Side-chain substitutions in a helical minibinder against Tistrella TssJ

A helix-borne phenylalanine marked the binding site on TssJ, a type VI secretion system lipoprotein from Tistrella. Beside it lay a valine-rich strand surface, bordered by loops and charged residues. All structures and binding changes below were predictions from a computational model of the interface, and none was measured.

Target sequence: MAIVAISLALPLQACSDRPVSDLIGTADRLFSLRFGDSAPDEAEIAILAHKDANPDAEGRASPVVLRFFQLSQPGAFQQADYFALNENPRGVLGGTLIDQGELVMAPGSSRELVFSADQRTRAIGVVAGFRDIDEARWRSLIEVDPYDLEPLQVVIDGTDVTIGLKPED

Starting binder, 86 residues: DLSKEELKEKIKELEKKMAEYYEMYEIVLKKLKEKKKEKEKKEKKDEEKEEKEKKLKKALEEIEAIIIEYHRMYFKYYYLYKRQSQ

Modelled complex:
Amino acid sequence: MAIVAISLALPLQACSDRPVSDLIGTADRLFSLRFGDSAPDEAEIAILAHKDANPDAEGRASPVVLRFFQLSQPGAFQQADYFALNENPRGVLGGTLIDQGELVMAPGSSRELVFSADQRTRAIGVVAGFRDIDEARWRSLIEVDPYDLEPLQVVIDGTDVTIGLKPED
Amino acid sequence: DLSKEELKEKIKELEKKMAEYYEMYEIVLKKLKEKKKEKEKKEKKDEEKEEKEKKLKKALEEIEAIIIEYHRMYFKYYYLYKRQSQ
């Protein structure tokens, strides 16, 4: 009886016990979970929000929404307007958009996620919805090789978001 | 179709709602971190404590989804307001 219950619960655990990303739009979908443990085509992305992240008008840090994009080509993303991406990323990015996800980062927090790149993936784009969006550096992009994925890091510092290779140590 | 004043009011309302949900997010996150520290100290195992942690995680997920949607709406109305102000 216990063995049968465990076997039947495994698919339900995959549906009901999935992390936050399964319930928050496409955050886990950007990091495309696959059955089984880490596959060779999976990569880590570490996200670090500094304590001064996303300040309001009085200089107080605040949580910020991050959006991630897997892209077959970087051009449309790099030319995109923030408000157009916010409203209709599929229309703006067109066929270059492979996958997307969203999450919230509290100031001073960190998260470590995994993702699987599609064979067409050539870049990972990130945007941050800073309160001071008109003066912010809200967009960053890194080109990737889907057959040789390296661990990535996203850093949110004030009104600046960057994505790059995760440093050793 | 919304007037400049109506857009300004919607932005203000969304700012208030986002601030309320950001505060709830921080509270739930703090409680979740406290529950994890209690488990690390090897305090008594309890199925009710594990269920409470699972409920906190689910609450955090729901709050995060709400924040993301209000955030998207905020910038939609912010953009429309900005266009009418020019």

Each step altered the working design, meaning the best binder so far, which was replaced only when a variant improved on it.

After E26D+E64L+K76R+Y78Q, the predicted interface was plausibly much less stable. The model could not place the variant reliably. Binder Glu64 had held target Val104 by a backbone hydrogen bond and Arg111 by a salt bridge, neither possible for a leucine side chain. Binder Tyr78 had lain against target Phe83. Several losses may have contributed.

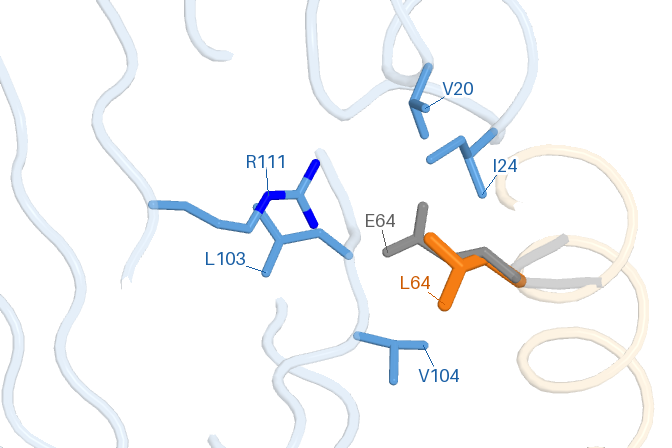
E64L on the earlier pose near target Leu103, Val104 and Arg111, with the old side chain gray, the new one orange and target residues blue. These views use one predicted model apiece and draw its polar contacts as dashes; the text counts only contacts that most of the models share.

I68F+Y79I sent predicted binding far down, leaving no dependable binding geometry. Binder Ile68 had nestled among target Val65, Glu102, Leu103 and Val104, where a rigid ring may have been too bulky. The simultaneous replacement of binder Tyr79, beside target Phe83, left the cause uncertain.

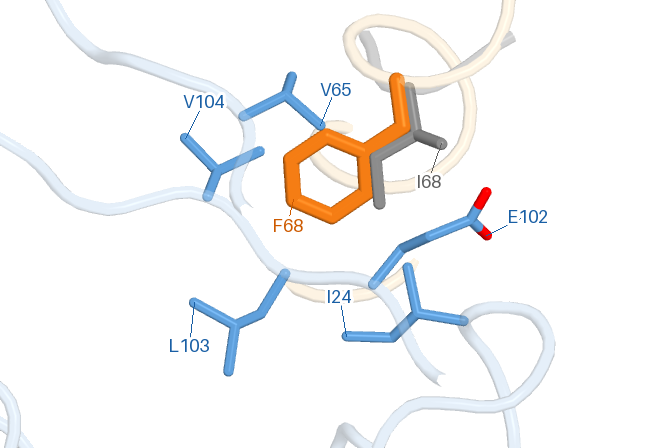
I68F on the earlier pose near target Val65, Glu102, Leu103 and Val104.

For modelled binding, Y22L was inconsequential. The binder shifted, but its leucine met target Pro63 as the tyrosine had, suggesting that this contact did not require a ring.

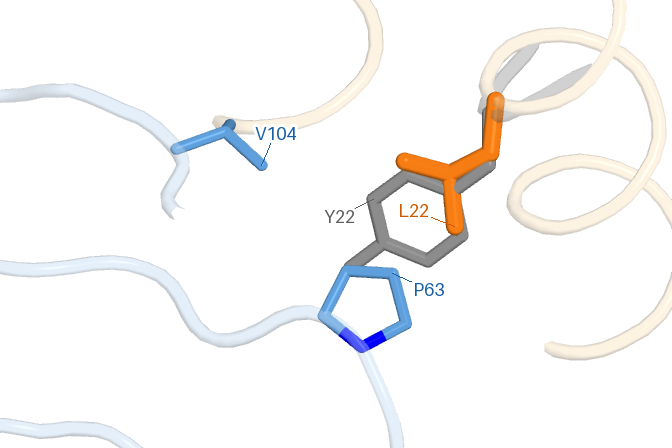
Y22L beside target Pro63 and Val104.

Predicted binding after Y22H+Y25V was far worse than that of the working design, and the binder's position became uncertain. Its tyrosines had covered target Pro63 and Val104, respectively. Shrinking both may have removed too much contact from the first helix.

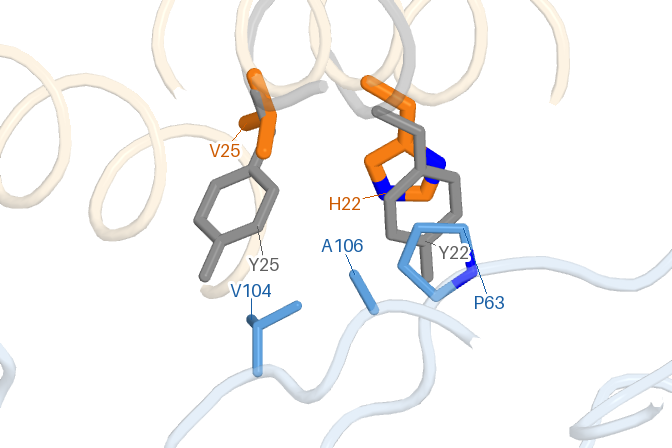
Y22H+Y25V on the earlier pose near target Pro63, Val104 and Ala106.

Y22K+E26D+K76R+Y78V gave a plausibly less stable interface in the model. Binder Lys22 still met target Pro63, Asp26 made no lasting contact, and Arg76 gained a salt bridge to target Glu87. Binder Val78 kept target Phe83 but lost the tyrosine's hydrogen bond to Asp134, a possible cost. Meanwhile, binder Arg72 switched from target Glu87 to Glu102, approaching the like-charged Arg67.

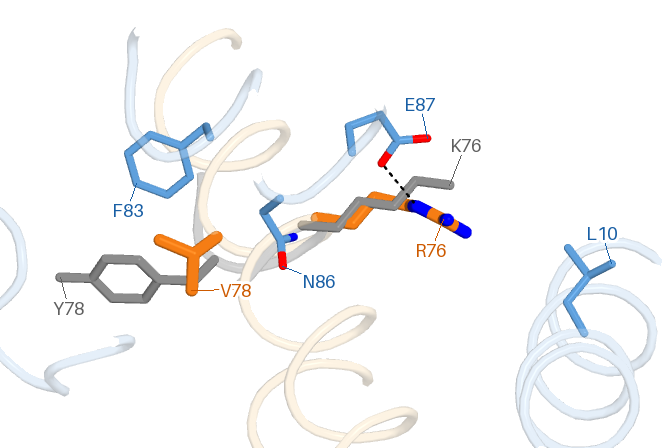
Y78V+K76R near target Phe83, Asn86 and Glu87.

K58M+Y79L left predicted binding flat. Binder position 58 stayed out of steady contact, while Leu79 took over the tyrosine's contact with target Phe83, which apparently needed no aromatic partner here. Binder Tyr21 also reached target Leu10 as the complex shifted.

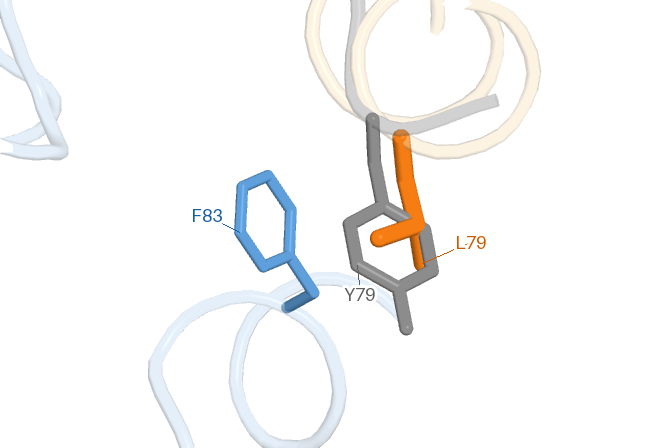
Y79L beside target Phe83.

F75L was very harmful to predicted binding, and no trustworthy placement emerged. Binder Phe75 had sat among target Tyr82, Phe83, Gly129 and Ile133. Leucine is also hydrophobic, so the loss suggested that this pocket needed the size and flat face of the ring.

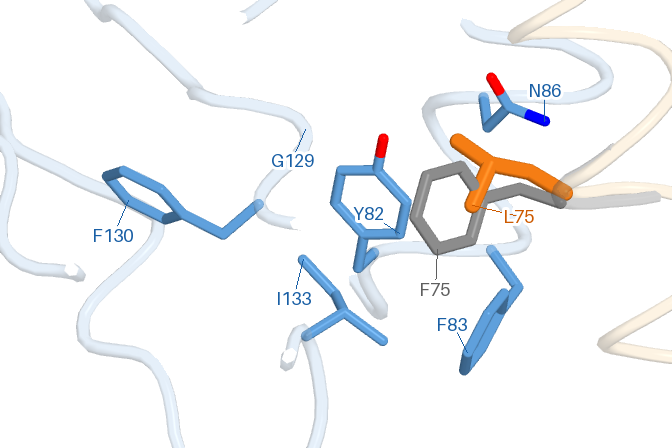
F75L on the earlier pose among target Tyr82, Phe83, Gly129 and Ile133.

With K54Y+H71L, computed binding fell far below that of the working design, and the complex was poorly defined. Binder Lys54 had made no steady contact, whereas His71 had touched target Val65 and hydrogen-bonded to the Gly129 backbone. A nonpolar side chain beside that backbone was the likelier problem, although it was not tested alone.

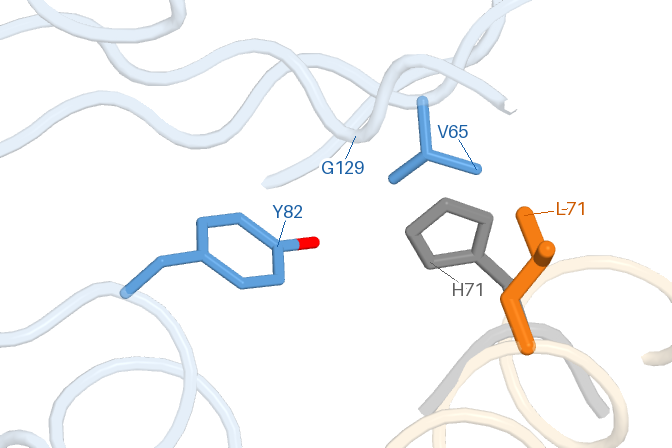
H71L on the earlier pose near target Val65, Tyr82 and Gly129.

The modelled interface after A19E was plausibly more stable, and this variant became the working design. Binder Ala19 had made no lasting contact, but glutamate formed a salt bridge with target Arg131. That attraction apparently outweighed the proximity of the like-charged target Asp56.

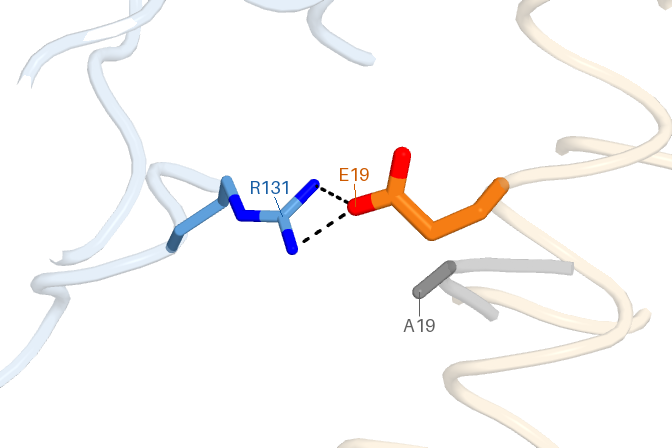
A19E beside target Arg131.

E15Q+E62D+I63M+K76Y drove predicted binding sharply down. Neutralizing binder Glu15 removed its salt bridge to target Arg131, a plausible cause. Binder Asp62 and Met63 made no steady contacts, and Tyr76 remained against target Glu87. In the shifted complex, binder Tyr25 lost a hydrogen bond to the target Val104 backbone, and Ile68 left target Leu103.

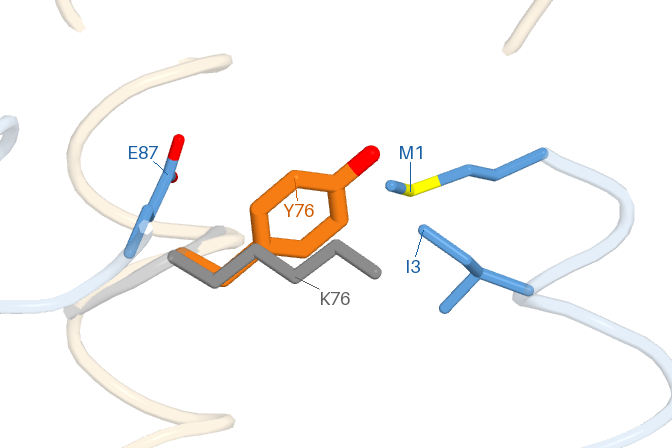
K76Y near target Met1, Ile3 and Glu87.

Y22E+E26K+I63L+I67V was inconsequential for predicted binding. Binder Glu22 and Lys26 both touched target Pro63, and Glu22 added a salt bridge to Arg131. Binder Val67 kept target Val104, while Leu63 stayed clear. The gain may have been offset as binder His71 lost target Gly129 and Tyr25 lost Ala106.

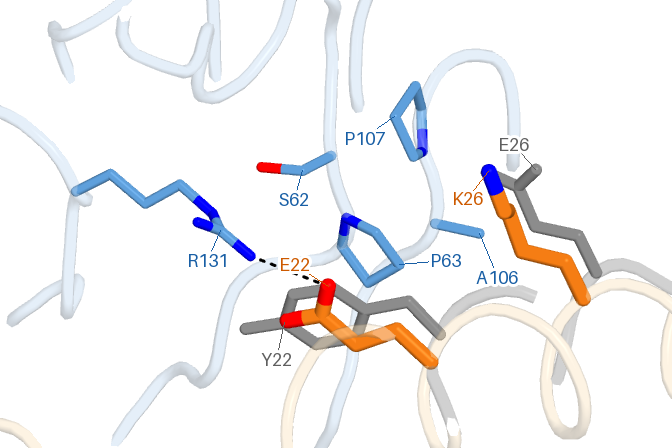
Y22E+E26K near target Ser62, Pro63 and Arg131.

Expected binding after Y21W+Y25D+E64A+Y79L was far worse than that of the working design, with no reliable arrangement of the chains. Binder Tyr21 had lacked steady contacts, and Y79L had been tolerated earlier. Suspicion therefore fell on binder Tyr25 and Glu64, which had both contacted target Val104 and hydrogen-bonded to its backbone.

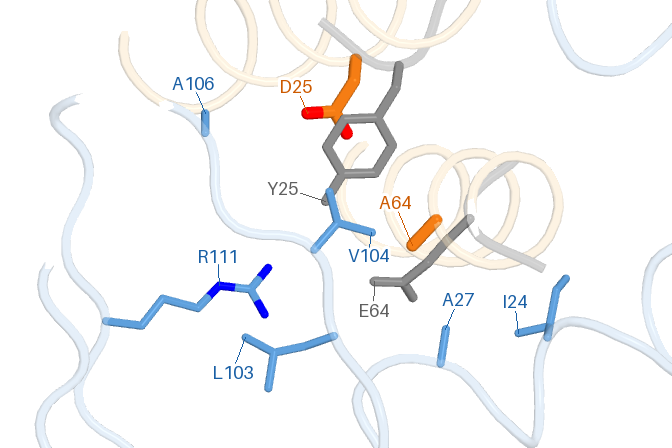
E64A+Y25D on target Leu103, Val104, Ala106 and Arg111.

R72L made the predicted interface plausibly much less stable. The binder kept its main-chain hydrogen bond from this position to target Asn86. However, His71 traded its hydrogen bond to target Gly129 for one to Tyr82, and Ile68 left target Leu103. Losing a positive charge near target Glu87 and Glu102 may have prompted the shift.

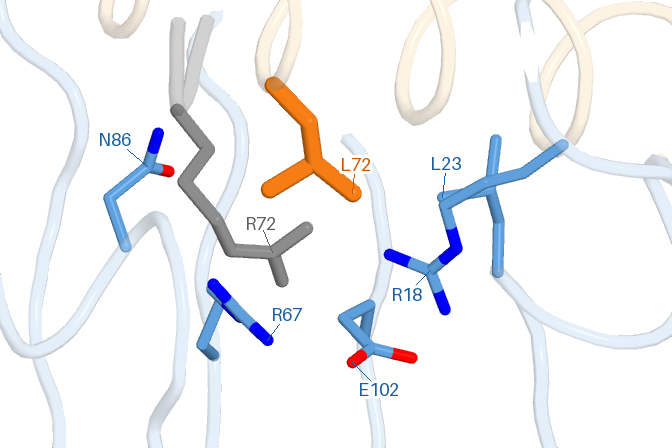
R72L near target Arg67, Asn86 and Glu102.

E26R+E61D+R72Q+K76E took modelled binding far down. Binder Gln72 contacted target Asn86 but carried no charge, and Glu76 lost contact with target Glu87, as like charges might. Binder Arg26 left target Pro63, Asp61 lost Ile24, and Ile68 again left Leu103. The result was consistent with a preference for positive charge here, without isolating it.

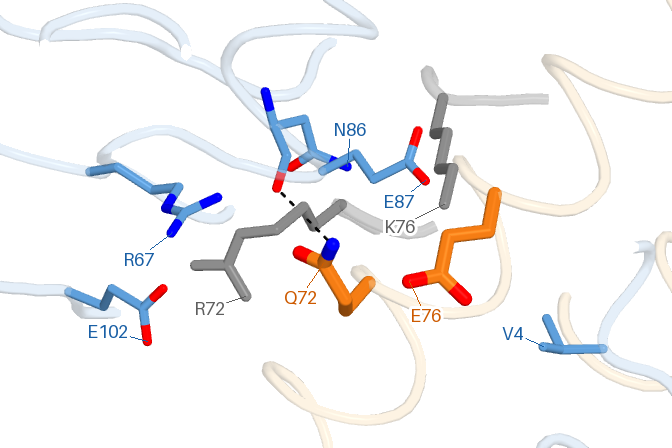
R72Q+K76E near target Asn86, Glu87 and Glu102.

Y25H+K55Y was beneficial for predicted binding and was carried forward with A19E. The contacts did not explain the gain. Binder His25 only grazed target Val104 and Ala106, giving up the tyrosine's hydrogen bond, and Tyr55 made no steady contact. Binder Glu64 also lost target Leu103 and its hydrogen bond to Val104, while Glu26 left Pro63.

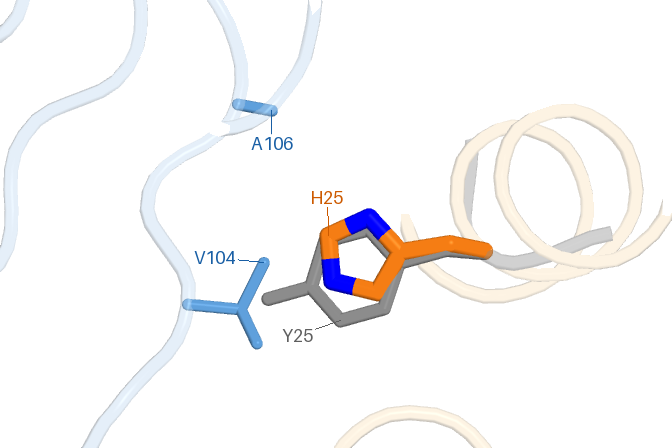
Y25H beside target Val104 and Ala106.

Predicted binding after Y22F+H71N+R72K+Y79G was better than that of the working design, and all four substitutions were kept. Binder Phe22 retained target Ser62 and Pro63, and the still-polar Asn71 retained Val65. Binder Lys72 kept the main-chain bond to target Asn86 and formed a salt bridge with Glu102 in place of Glu87, despite lying against Arg67. Binder Gly79 scarcely reached target Phe83, which Lys82 now contacted. No single substitution could be credited.

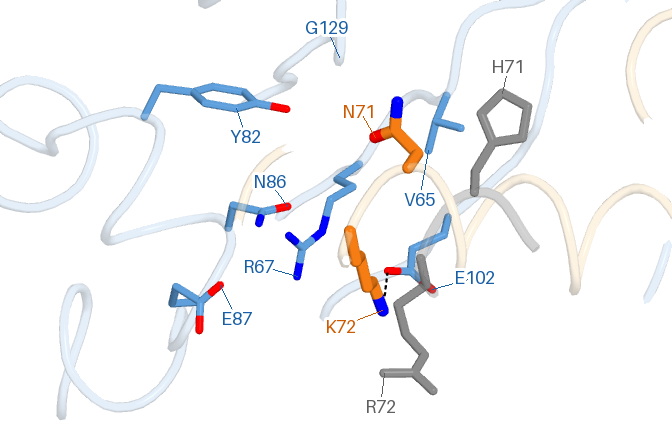
R72K+H71N near target Val65, Arg67, Asn86, Glu87 and Glu102.

The best design overall carried A19E+Y22F+Y25H+K55Y+H71N+R72K+Y79G. It was confidently modelled and predicted to bind far better than the starting binder.

Final sequence: DLSKEELKEKIKELEKKMEEYFEMHEIVLKKLKEKKKEKEKKEKKDEEKEEKEKYLKKALEEIEAIIIEYNKMYFKYYGLYKRQSQ

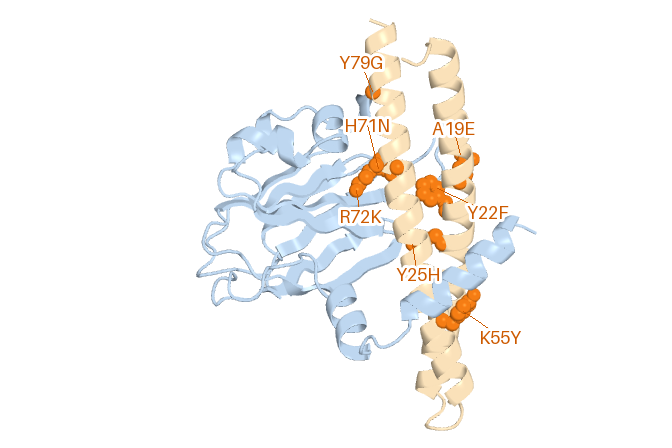
The final complex, with the target pale blue, the binder pale orange and side chains differing from the start as orange spheres.

Overall, the predictions favored a hydrophobic core on the binder's second helix: phenylalanine at 75 in the pocket beside target Phe83, and branched aliphatic residues at 67 and 68 against target Val104. Around it they favored an acid at binder position 19 for target Arg131 and a base at 72 for Glu87 or Glu102. The best design also retained binder Tyr78 and Lys82 against target Phe83 and Asp134, Glu64 against Val104, and Lys76 against Glu87, although none was varied alone. Binder positions 22 and 79 tolerated varied side chains.

The clearest changes to avoid were leucine at binder positions 75 and 72. Evidence from combined substitutions also argued, less firmly, against a ring at 68, a nonpolar residue at 64 or 71, valine or aspartate at 25, an acid at 76, and loss of Glu15 or Tyr78.